The surface this antibody Fv covered on its target, a bacterial HIT domain-containing protein, was made mostly of loops: the amino terminus with a short stretch of helix, a segment carrying a histidine and an aspartate, and a glycine-rich loop running from a methionine to an arginine. All structures and outcomes described here were computed, and nothing was measured.

Target: MTCIFCQILARELPGEILYEDEDLGVIRDVNPEAPVHLLIIPKRHFDSMNSLDEKTAQIAAKMFLAAKKMAEAHGIQSGYKVLINNGMGAGQQVRHLHMHLMGGWERRQGRR

Starting design: VH: QVQLQQSGPELEKPGASVKISCKASGYTFTGYYINWVKQSHGKSLEWIGLIDPYNGATSYNQKFRGKATLTVDKSSSTAYMDLLSLTSEDSAVYFCAREDKTKHNFDYWGSGTPVTVSS VL: DIELTQSPAIMSASPGEKVTMTCSASSSVYAVHWYQQKSGTSPKRWIYDTSKLASGVPGRFSGSGSGNSYSLTISSVEAEDDATYYCQQSVFYPLTFGSGTKVEIK

Computed backbone of the complex, before any changes:
Amino acid sequence: MTCIFCQILARELPGEILYEDEDLGVIRDVNPEAPVHLLIIPKRHFDSMNSLDEKTAQIAAKMFLAAKKMAEAHGIQSGYKVLINNGMGAGQQVRHLHMHLMGGWERRQGRR
Amino acid sequence: QVQLQQSGPELEKPGASVKISCKASGYTFTGYYINWVKQSHGKSLEWIGLIDPYNGATSYNQKFRGKATLTVDKSSSTAYMDLLSLTSEDSAVYFCAREDKTKHNFDYWGSGTPVTVSS
Amino acid sequence: DIELTQSPAIMSASPGEKVTMTCSASSSVYAVHWYQQKSGTSPKRWIYDTSKLASGVPGRFSGSGSGNSYSLTISSVEAEDDATYYCQQSVFYPLTFGSGTKVEIK
Repeated sequence: MTCIFCQILARELPGEILYEDEDLGVIRDVNPEAPVHLLIIPKRHFDSMNSLDEKTAQIAAKMFLAAKKMAEAHGIQSGYKVLINNGMGAGQQVRHLHMHLMGGWERRQGRR
Repeated sequence: QVQLQQSGPELEKPGASVKISCKASGYTFTGYYINWVKQSHGKSLEWIGLIDPYNGATSYNQKFRGKATLTVDKSSSTAYMDLLSLTSEDSAVYFCAREDKTKHNFDYWGSGTPVTVSS
Repeated sequence: DIELTQSPAIMSASPGEKVTMTCSASSSVYAVHWYQQKSGTSPKRWIYDTSKLASGVPGRFSGSGSGNSYSLTISSVEAEDDATYYCQQSVFYPLTFGSGTKVEIK
């Protein structure tokens, strides 16, 4: 199995799984871009959103609900971003569909 | 029998373009990626990019953006690579290779297309 | 980009010898694939997912490793093993290959 996320979620590689159900797992990003930076990852392998079809699209809804749950669990429910880098041209590096959940920034008035 | 049959050798002048074909047979063409690989002087292998024949989506090595363009023709089960603005640095053997969309290894390789750019 | 460094670049072996070649990644890649290329031919899938032999590959071949260090071993080389062996990572974009280990059988 070549995919790092498949191996982590199958327990073939070590990794702290913060949340897991039948369909997906959540881990920390090893290179965080926010005080809270989690990755929401389907257990079934999809290279990207381009691999989804009408039969498998339900995973997207589960990923959104997991993001909401994890935002609450990590205290960022008042403000968080979700992001999918879809395809190499958009900065996808790992060849497995995953959603970034980010939040926890201190914001000064007037900054972006 | 899975087979990737590539077009024959090309001899071109600097500044020209070439279109290399890779005809697939023995499997469902849209079910696998087609990758393209450059081999210079019978040595190093460089990944050029891949294309998903199902929807035409591509991923390119940054080094080859603007140099290579990947396309497919589903009706003939053929993948193509166009190399533009040829220079002597483009002289190489070019391979297509099939990749399983989940296992990510190249299980079958094409016959190879030598391209020679005269100086 | 993840650089794969293969060592040695060239090796010579007599029939029956055990040989080992390595593939070292500039950062962890979690799996590599190996391809055999004989002079004047296309590469062939040889070992995939680090340790799985492709169909038709003799049992004298084995692959191992993890993280950023991988190896291919031939337990008892034969004349037909005269070829160049390339490692590859396909975990991260862009996909990258090692520089190759050429095995020459005396």

The prefixes H: and L: mark the binder's heavy and light chains, numbered sequentially, and residues without a prefix belong to the target.

The first mutant was L:Tyr93Met in CDR-L3. The tyrosine lay against Met88 and Arg95, hydrogen-bonded to Arg95 and paired its backbone with that of Gln93. The mutant ranked far worse than the starting design. It could not be placed reliably on the target, which suggested that the starting interface depended on the ring or its hydroxyl.

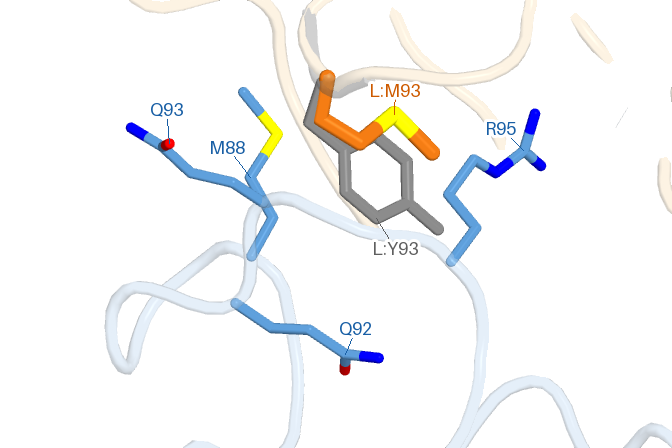
L:Tyr93Met is overlaid on the earlier pose near Met88, Gln93 and Arg95, with the old side chain gray, the new one orange and target residues blue. In every panel, a dashed line is a polar contact in that particular model; a bond that most other predictions lack is treated as absent in the text.

L:Tyr93Leu came with H:Glu99Asp, which shortened the CDR-H3 side chain forming a salt bridge with Arg95. The pair was predicted to be harmful, and the binding mode became uncertain. Aspartate keeps the charge but has less reach, so both replacements may have loosened the hold on the arginine.

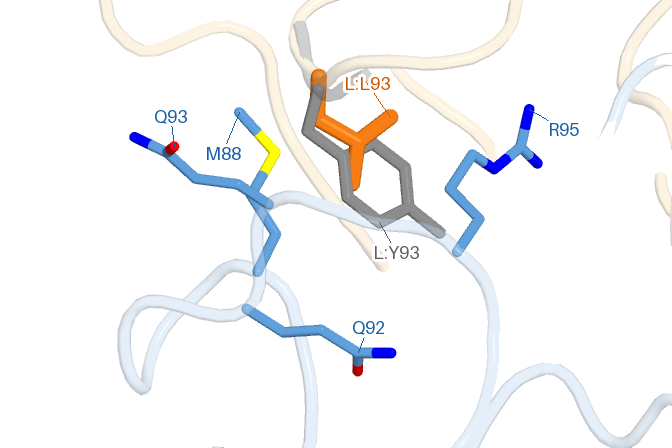
L:Tyr93Leu is overlaid on the earlier pose beside Met88, Gln93 and Arg95.

H:Lys103Glu reversed the charge of a CDR-H3 residue whose backbone hydrogen-bonded to Thr2. It ranked far worse, with no dependable model of the complex. A backbone bond should survive such a replacement, so the contacts did not explain the loss.

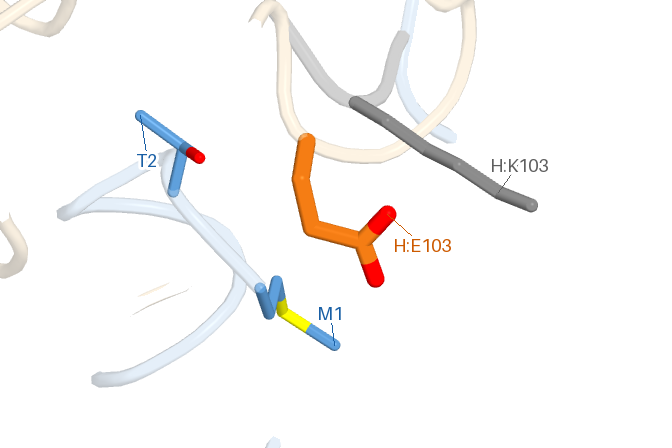
H:Lys103Glu is overlaid on the earlier pose near Met1 and Thr2.

H:Thr102Ser trimmed a side chain resting on His45, while L:Pro94Met replaced a proline against Met88. Together they were predicted to be very harmful. The pose was unresolved, and either the lost methyl group or a more flexible CDR-L3 could have been responsible.

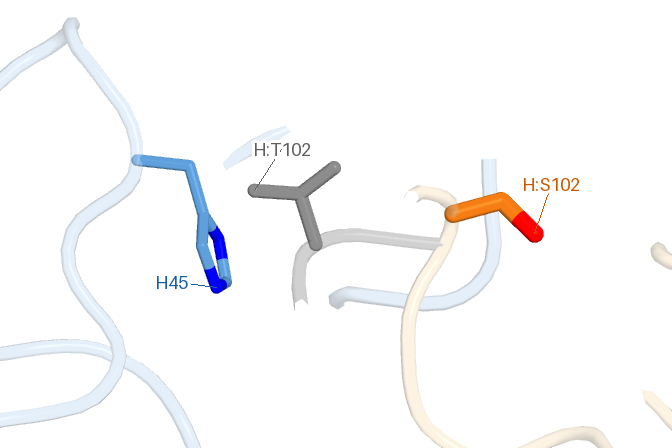
H:Thr102Ser is overlaid on the earlier pose next to His45.

L:Ser90Asp and L:Val91Glu made CDR-L3 more acidic. The serine's backbone had bonded to Arg95, and the valine had leaned on Thr2 and Ile4. This mutant ranked worse and found no convincing placement. Burying a carboxylate against Ile4 was one plausible cost.

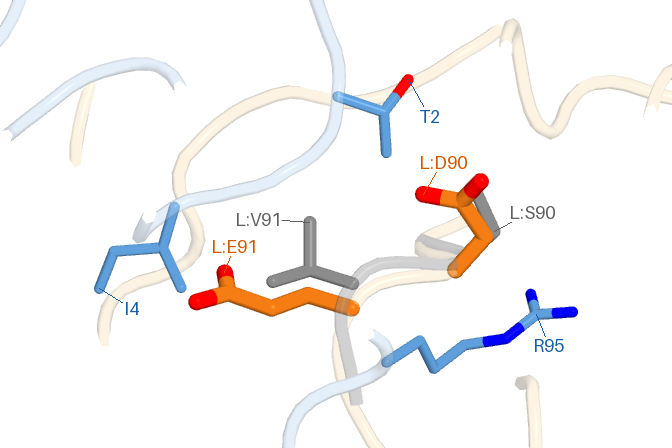
L:Ser90Asp and L:Val91Glu are overlaid on the earlier pose with Thr2, Ile4 and Arg95.

L:Tyr30Arg replaced a CDR-L1 ring lying on Ile4 and Leu13, and L:Tyr93Trp enlarged the ring by Met88 and Arg95. The prediction was that this would be very harmful. With no trustworthy pose, I could not distinguish a charge on a hydrophobic patch from crowding at L:93 as the cause.

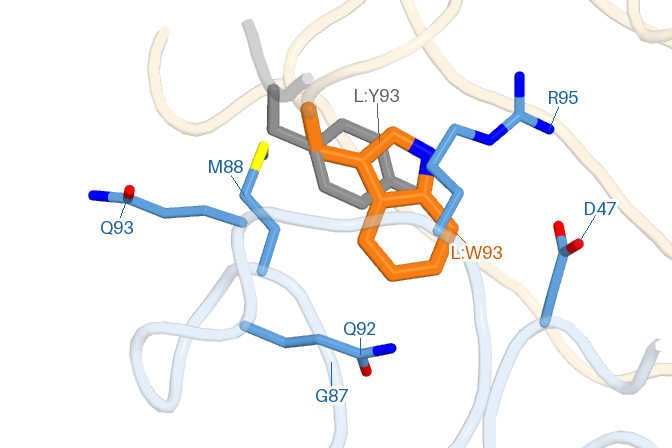
L:Tyr93Trp is shown with Asp47, Met88, Gln93 and Arg95.

H:Lys103Tyr put an aromatic side chain on the residue whose backbone met Thr2. It ranked far worse, and its placement was uncertain. Since an acid and a neutral ring had both fared badly, the lysine's charge or its effect on loop shape may have mattered.

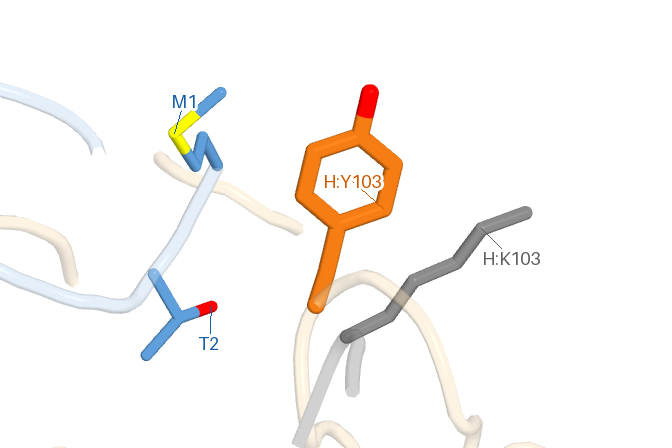
H:Lys103Tyr is overlaid on the earlier pose near Met1 and Thr2.

H:Ser59Asp altered a CDR-H2 residue touching Met88, and L:Tyr30Thr removed the ring from Ile4 and Leu13. The pair ranked far better and became the current lead. H:Asp59 kept its packing and added a hydrogen bond to the Met88 backbone. L:Thr30 bonded to the Thr2 backbone and settled against Ile4 and Gln7. Short polar side chains apparently suited these exposed stretches of main chain, although neither replacement was tested alone.

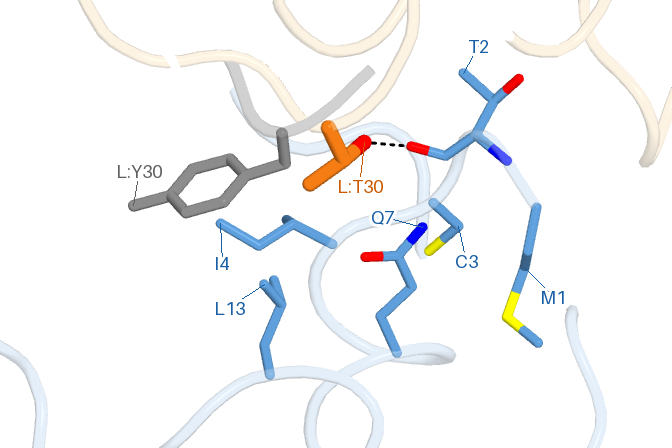
L:Tyr30Thr is shown with Thr2, Ile4, Gln7 and Leu13.

On this new background, L:Tyr93Ser cut back a side chain that now packed against Gln93 as well as Met88 and Arg95. It was predicted to be very harmful, and no reliable complex emerged. Serine was probably too small to fill the space.

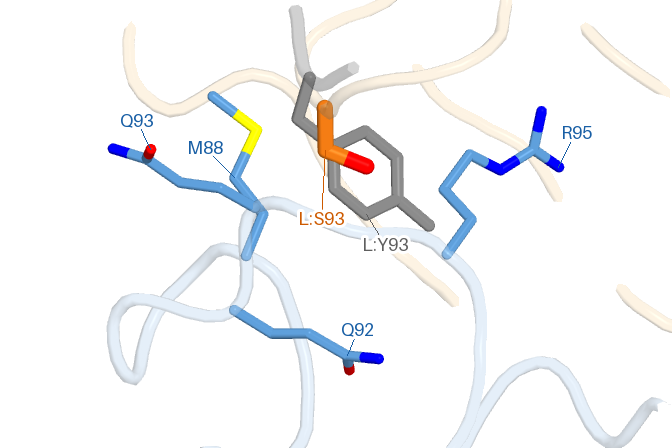
L:Tyr93Ser is shown among Met88, Gln93 and Arg95.

H:Leu50Gly removed a CDR-H2 side chain that only grazed Arg95, and H:Asp59Leu replaced the aspartate bonded to Met88. The mutant ranked far worse. H:Gly50 made no lasting contact, H:Leu59 lay against Gly87 instead of Met88, and L:Tyr93 lost its packing on Gln93. Leucine cannot supply the aspartate's hydrogen bond, though a cavity left by the glycine may also have contributed.

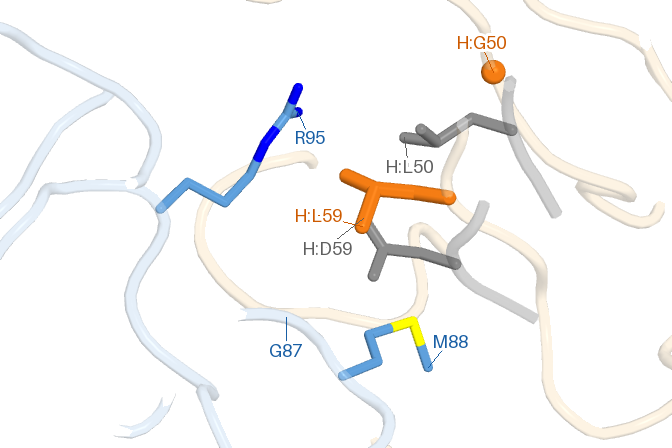
H:Leu50Gly and H:Asp59Leu are shown with Gly87, Met88 and Arg95.

H:Ala57Leu enlarged a residue at the fringe of Asn50, while L:Thr30Trp replaced the threonine engaging Thr2, Ile4 and Gln7. This combination was predicted to be very harmful and left the pose in doubt. Tryptophan lacks the threonine's hydroxyl, and either bulky newcomer might have crowded the target.

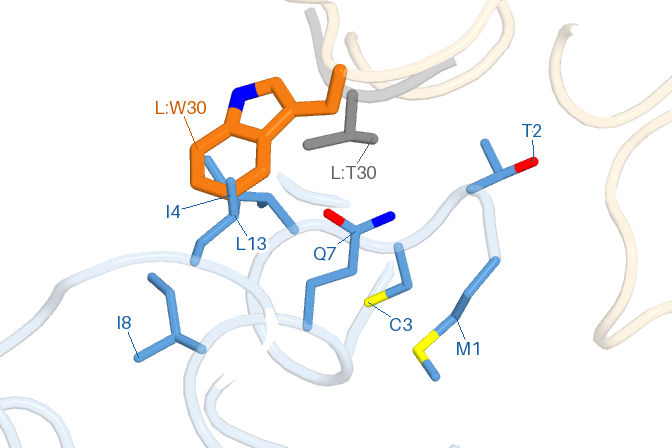
L:Thr30Trp is overlaid on the earlier pose near Thr2, Ile4, Gln7 and Leu13.

L:Tyr93Glu offered an acid in place of the ring lying against Met88, Gln93 and Arg95. It ranked far worse. No credible pose showed a salt bridge to the arginine, and I inferred that the site preferred nonpolar packing to a complementary charge.

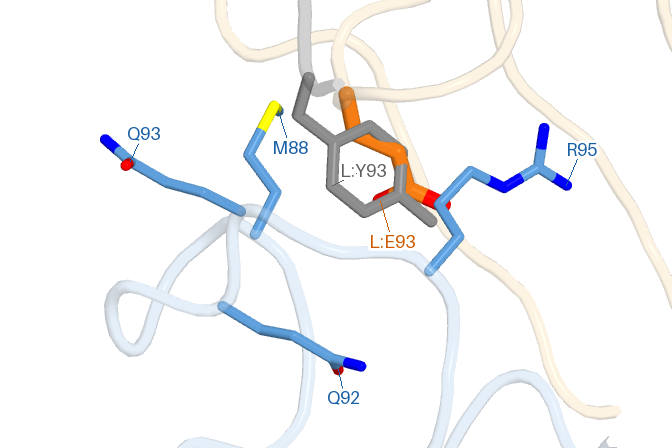
L:Tyr93Glu is shown with Met88, Gln93 and Arg95.

H:Asn55Met changed a CDR-H2 residue that scarcely reached Asn50. Predicted to be helpful, it was carried forward as the current lead. The methionine packed against Asn50, probably because its longer, flexible side chain could span the gap. Elsewhere, L:Val91 lost contact with Thr2.

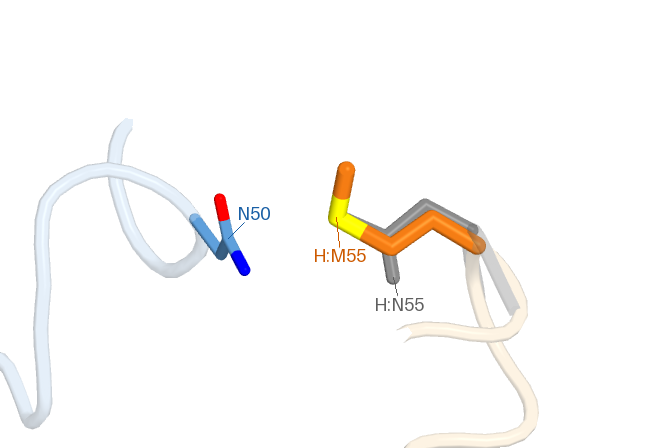
H:Asn55Met is shown beside Asn50.

L:Ser90Gln lengthened a residue by then only brushing Thr2 and Arg95, and L:Val91Asn replaced the valine on Ile4. The mutant ranked far worse. L:Gln90 bonded to Arg95, L:Asn91 bonded to the Thr2 backbone, and nearby light-chain residues gained packing. However, H:Thr102 left His45, H:Lys103 lost its bond to Thr2, and L:Asp49 lost its bond to Met1. The new hydrogen bonds seemed to come at the price of a shifted interface.

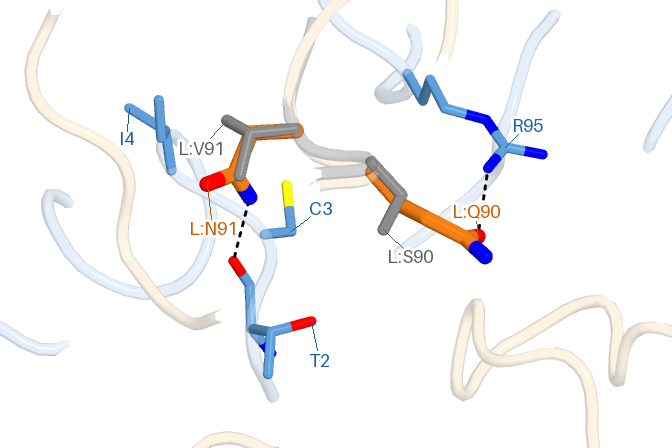
L:Ser90Gln and L:Val91Asn are shown with Thr2, Ile4 and Arg95.

H:His104Pro replaced a CDR-H3 histidine that bonded to Asp47 and packed against Thr2 and Arg95, while L:Ser90Thr added a methyl group near those last two residues. The pair was predicted to be harmful. L:Thr90 remained marginal, and the proline kept only the Thr2 contact. The contacts of H:Thr102, H:Lys103 and L:Pro94 also went. Proline cannot donate a hydrogen bond and may have bent the loop, making it the likelier cause.

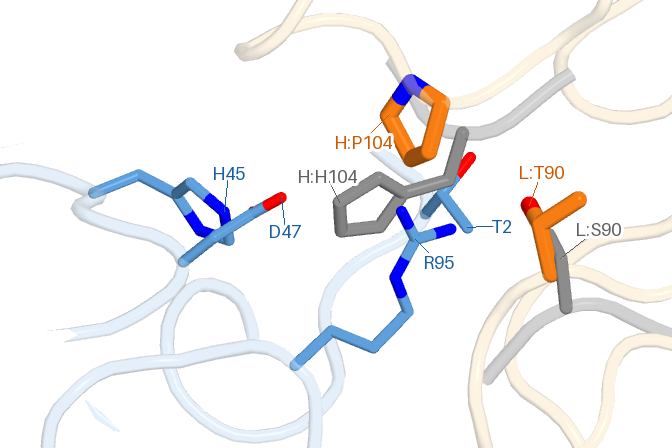
H:His104Pro and L:Ser90Thr are shown with Thr2, His45, Asp47 and Arg95.

L:Asp49Ile replaced the CDR-L2 aspartate that bonded to the Met1 backbone and to Thr2, and L:Val91Leu extended the side chain on Ile4. This mutant ranked far worse. L:Ile49 merely rested on Thr2, L:Leu91 reached Cys3 as well as Ile4, and His45 traded H:Thr102 for H:His104. The added packing, here and in CDR-L1, probably could not repay the lost polar grip on the amino terminus.

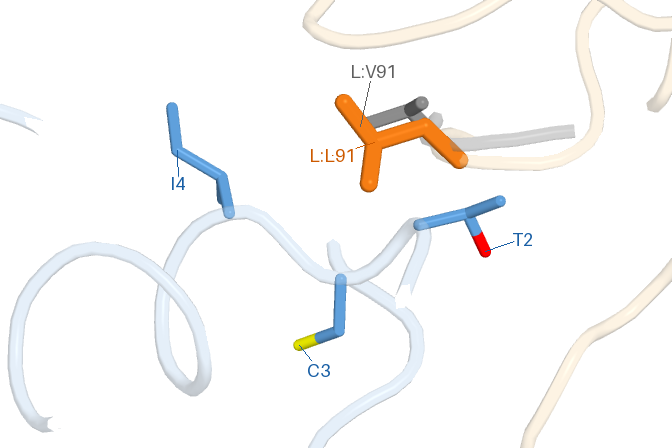
L:Val91Leu is shown with Thr2, Cys3 and Ile4.

H:Tyr54Lys, at a CDR-H2 position with no persistent target contact, was combined with L:Tyr93Met. In the current lead, L:Tyr93 still packed against Met88, Gln93 and Arg95 and paired with the Gln93 backbone, but no longer hydrogen-bonded to Arg95. The mutant ranked better and took over as the current lead. The methionine preserved those contacts, while the lysine stayed clear of the target. L:Tyr93Met had ranked far worse in the starting design, so context evidently mattered, perhaps because the hydroxyl had become dispensable. The contacts did not explain the gain, and it could not be assigned to either replacement.

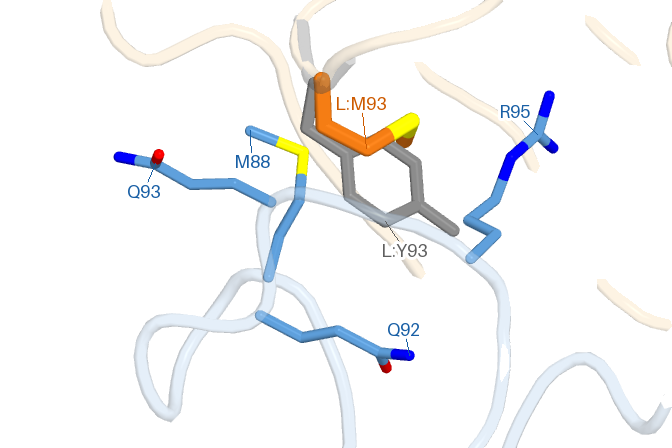
L:Tyr93Met is shown among Met88, Gln93 and Arg95.

L:Phe92Tyr added a hydroxyl to the CDR-L3 ring lying on Val94. It was predicted to be harmless, ranking about the same, and was not kept. The tyrosine packed on Val94 as before, and its hydroxyl apparently found no partner.

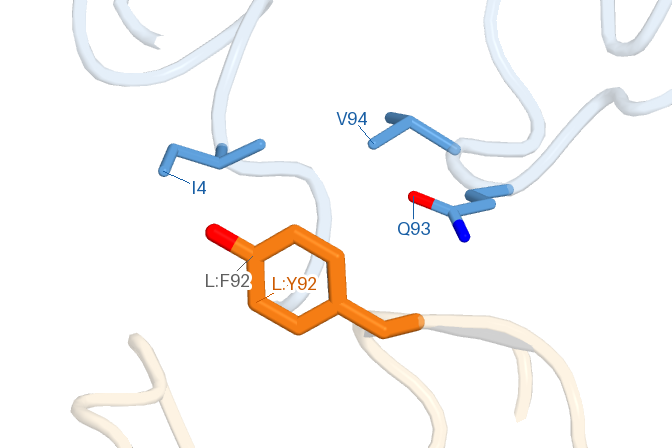
L:Phe92Tyr is shown with Ile4, Gln93 and Val94.

The best design overall carried H:Tyr54Lys, H:Asn55Met, H:Ser59Asp, L:Tyr30Thr and L:Tyr93Met. It ranked far better than the start, and its interface was predicted with confidence.

Final design: VH: QVQLQQSGPELEKPGASVKISCKASGYTFTGYYINWVKQSHGKSLEWIGLIDPKMGATDYNQKFRGKATLTVDKSSSTAYMDLLSLTSEDSAVYFCAREDKTKHNFDYWGSGTPVTVSS VL: DIELTQSPAIMSASPGEKVTMTCSASSSVTAVHWYQQKSGTSPKRWIYDTSKLASGVPGRFSGSGSGNSYSLTISSVEAEDDATYYCQQSVFMPLTFGSGTKVEIK

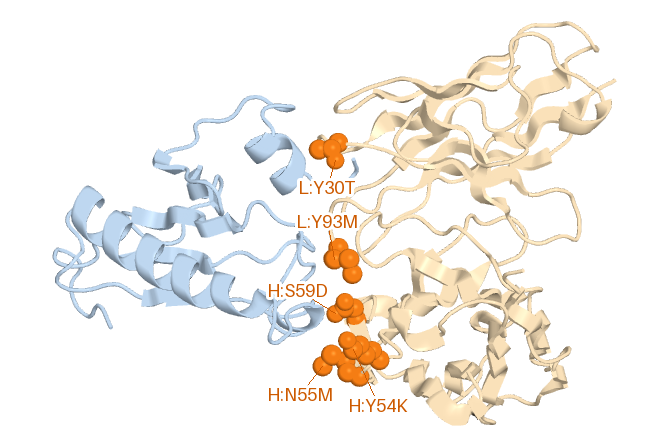
The whole final complex is shown with the target pale blue, the binder pale orange and the side chains that differ from the start as orange spheres.

The predictions favored short polar side chains where the target exposed its backbone: L:Asp49 at Met1, L:Thr30 at Thr2 and H:Asp59 at Met88. They retained H:Glu99 for the salt bridge to Arg95, H:Tyr33 and H:His104 for hydrogen bonds to Asp47, and H:Thr102 against His45. Around these, the models favored well-fitted nonpolar packing, with L:Val91 on Ile4, an aromatic ring at L:92 on Val94, H:Trp47 on Met88 and H:Met55 on Asn50. L:93 appeared to need a substantial uncharged side chain, tyrosine or, in a suitable background, methionine. The predictions argued against replacing H:Lys103, although its bond to Thr2 was absent from the final model, and against serine or glutamate at L:93. Less certainly, because the replacements came in pairs, they disfavored bulk at L:30, polar groups at L:91, proline at H:104 and hydrophobic substitutes for the aspartates at L:49 and H:59.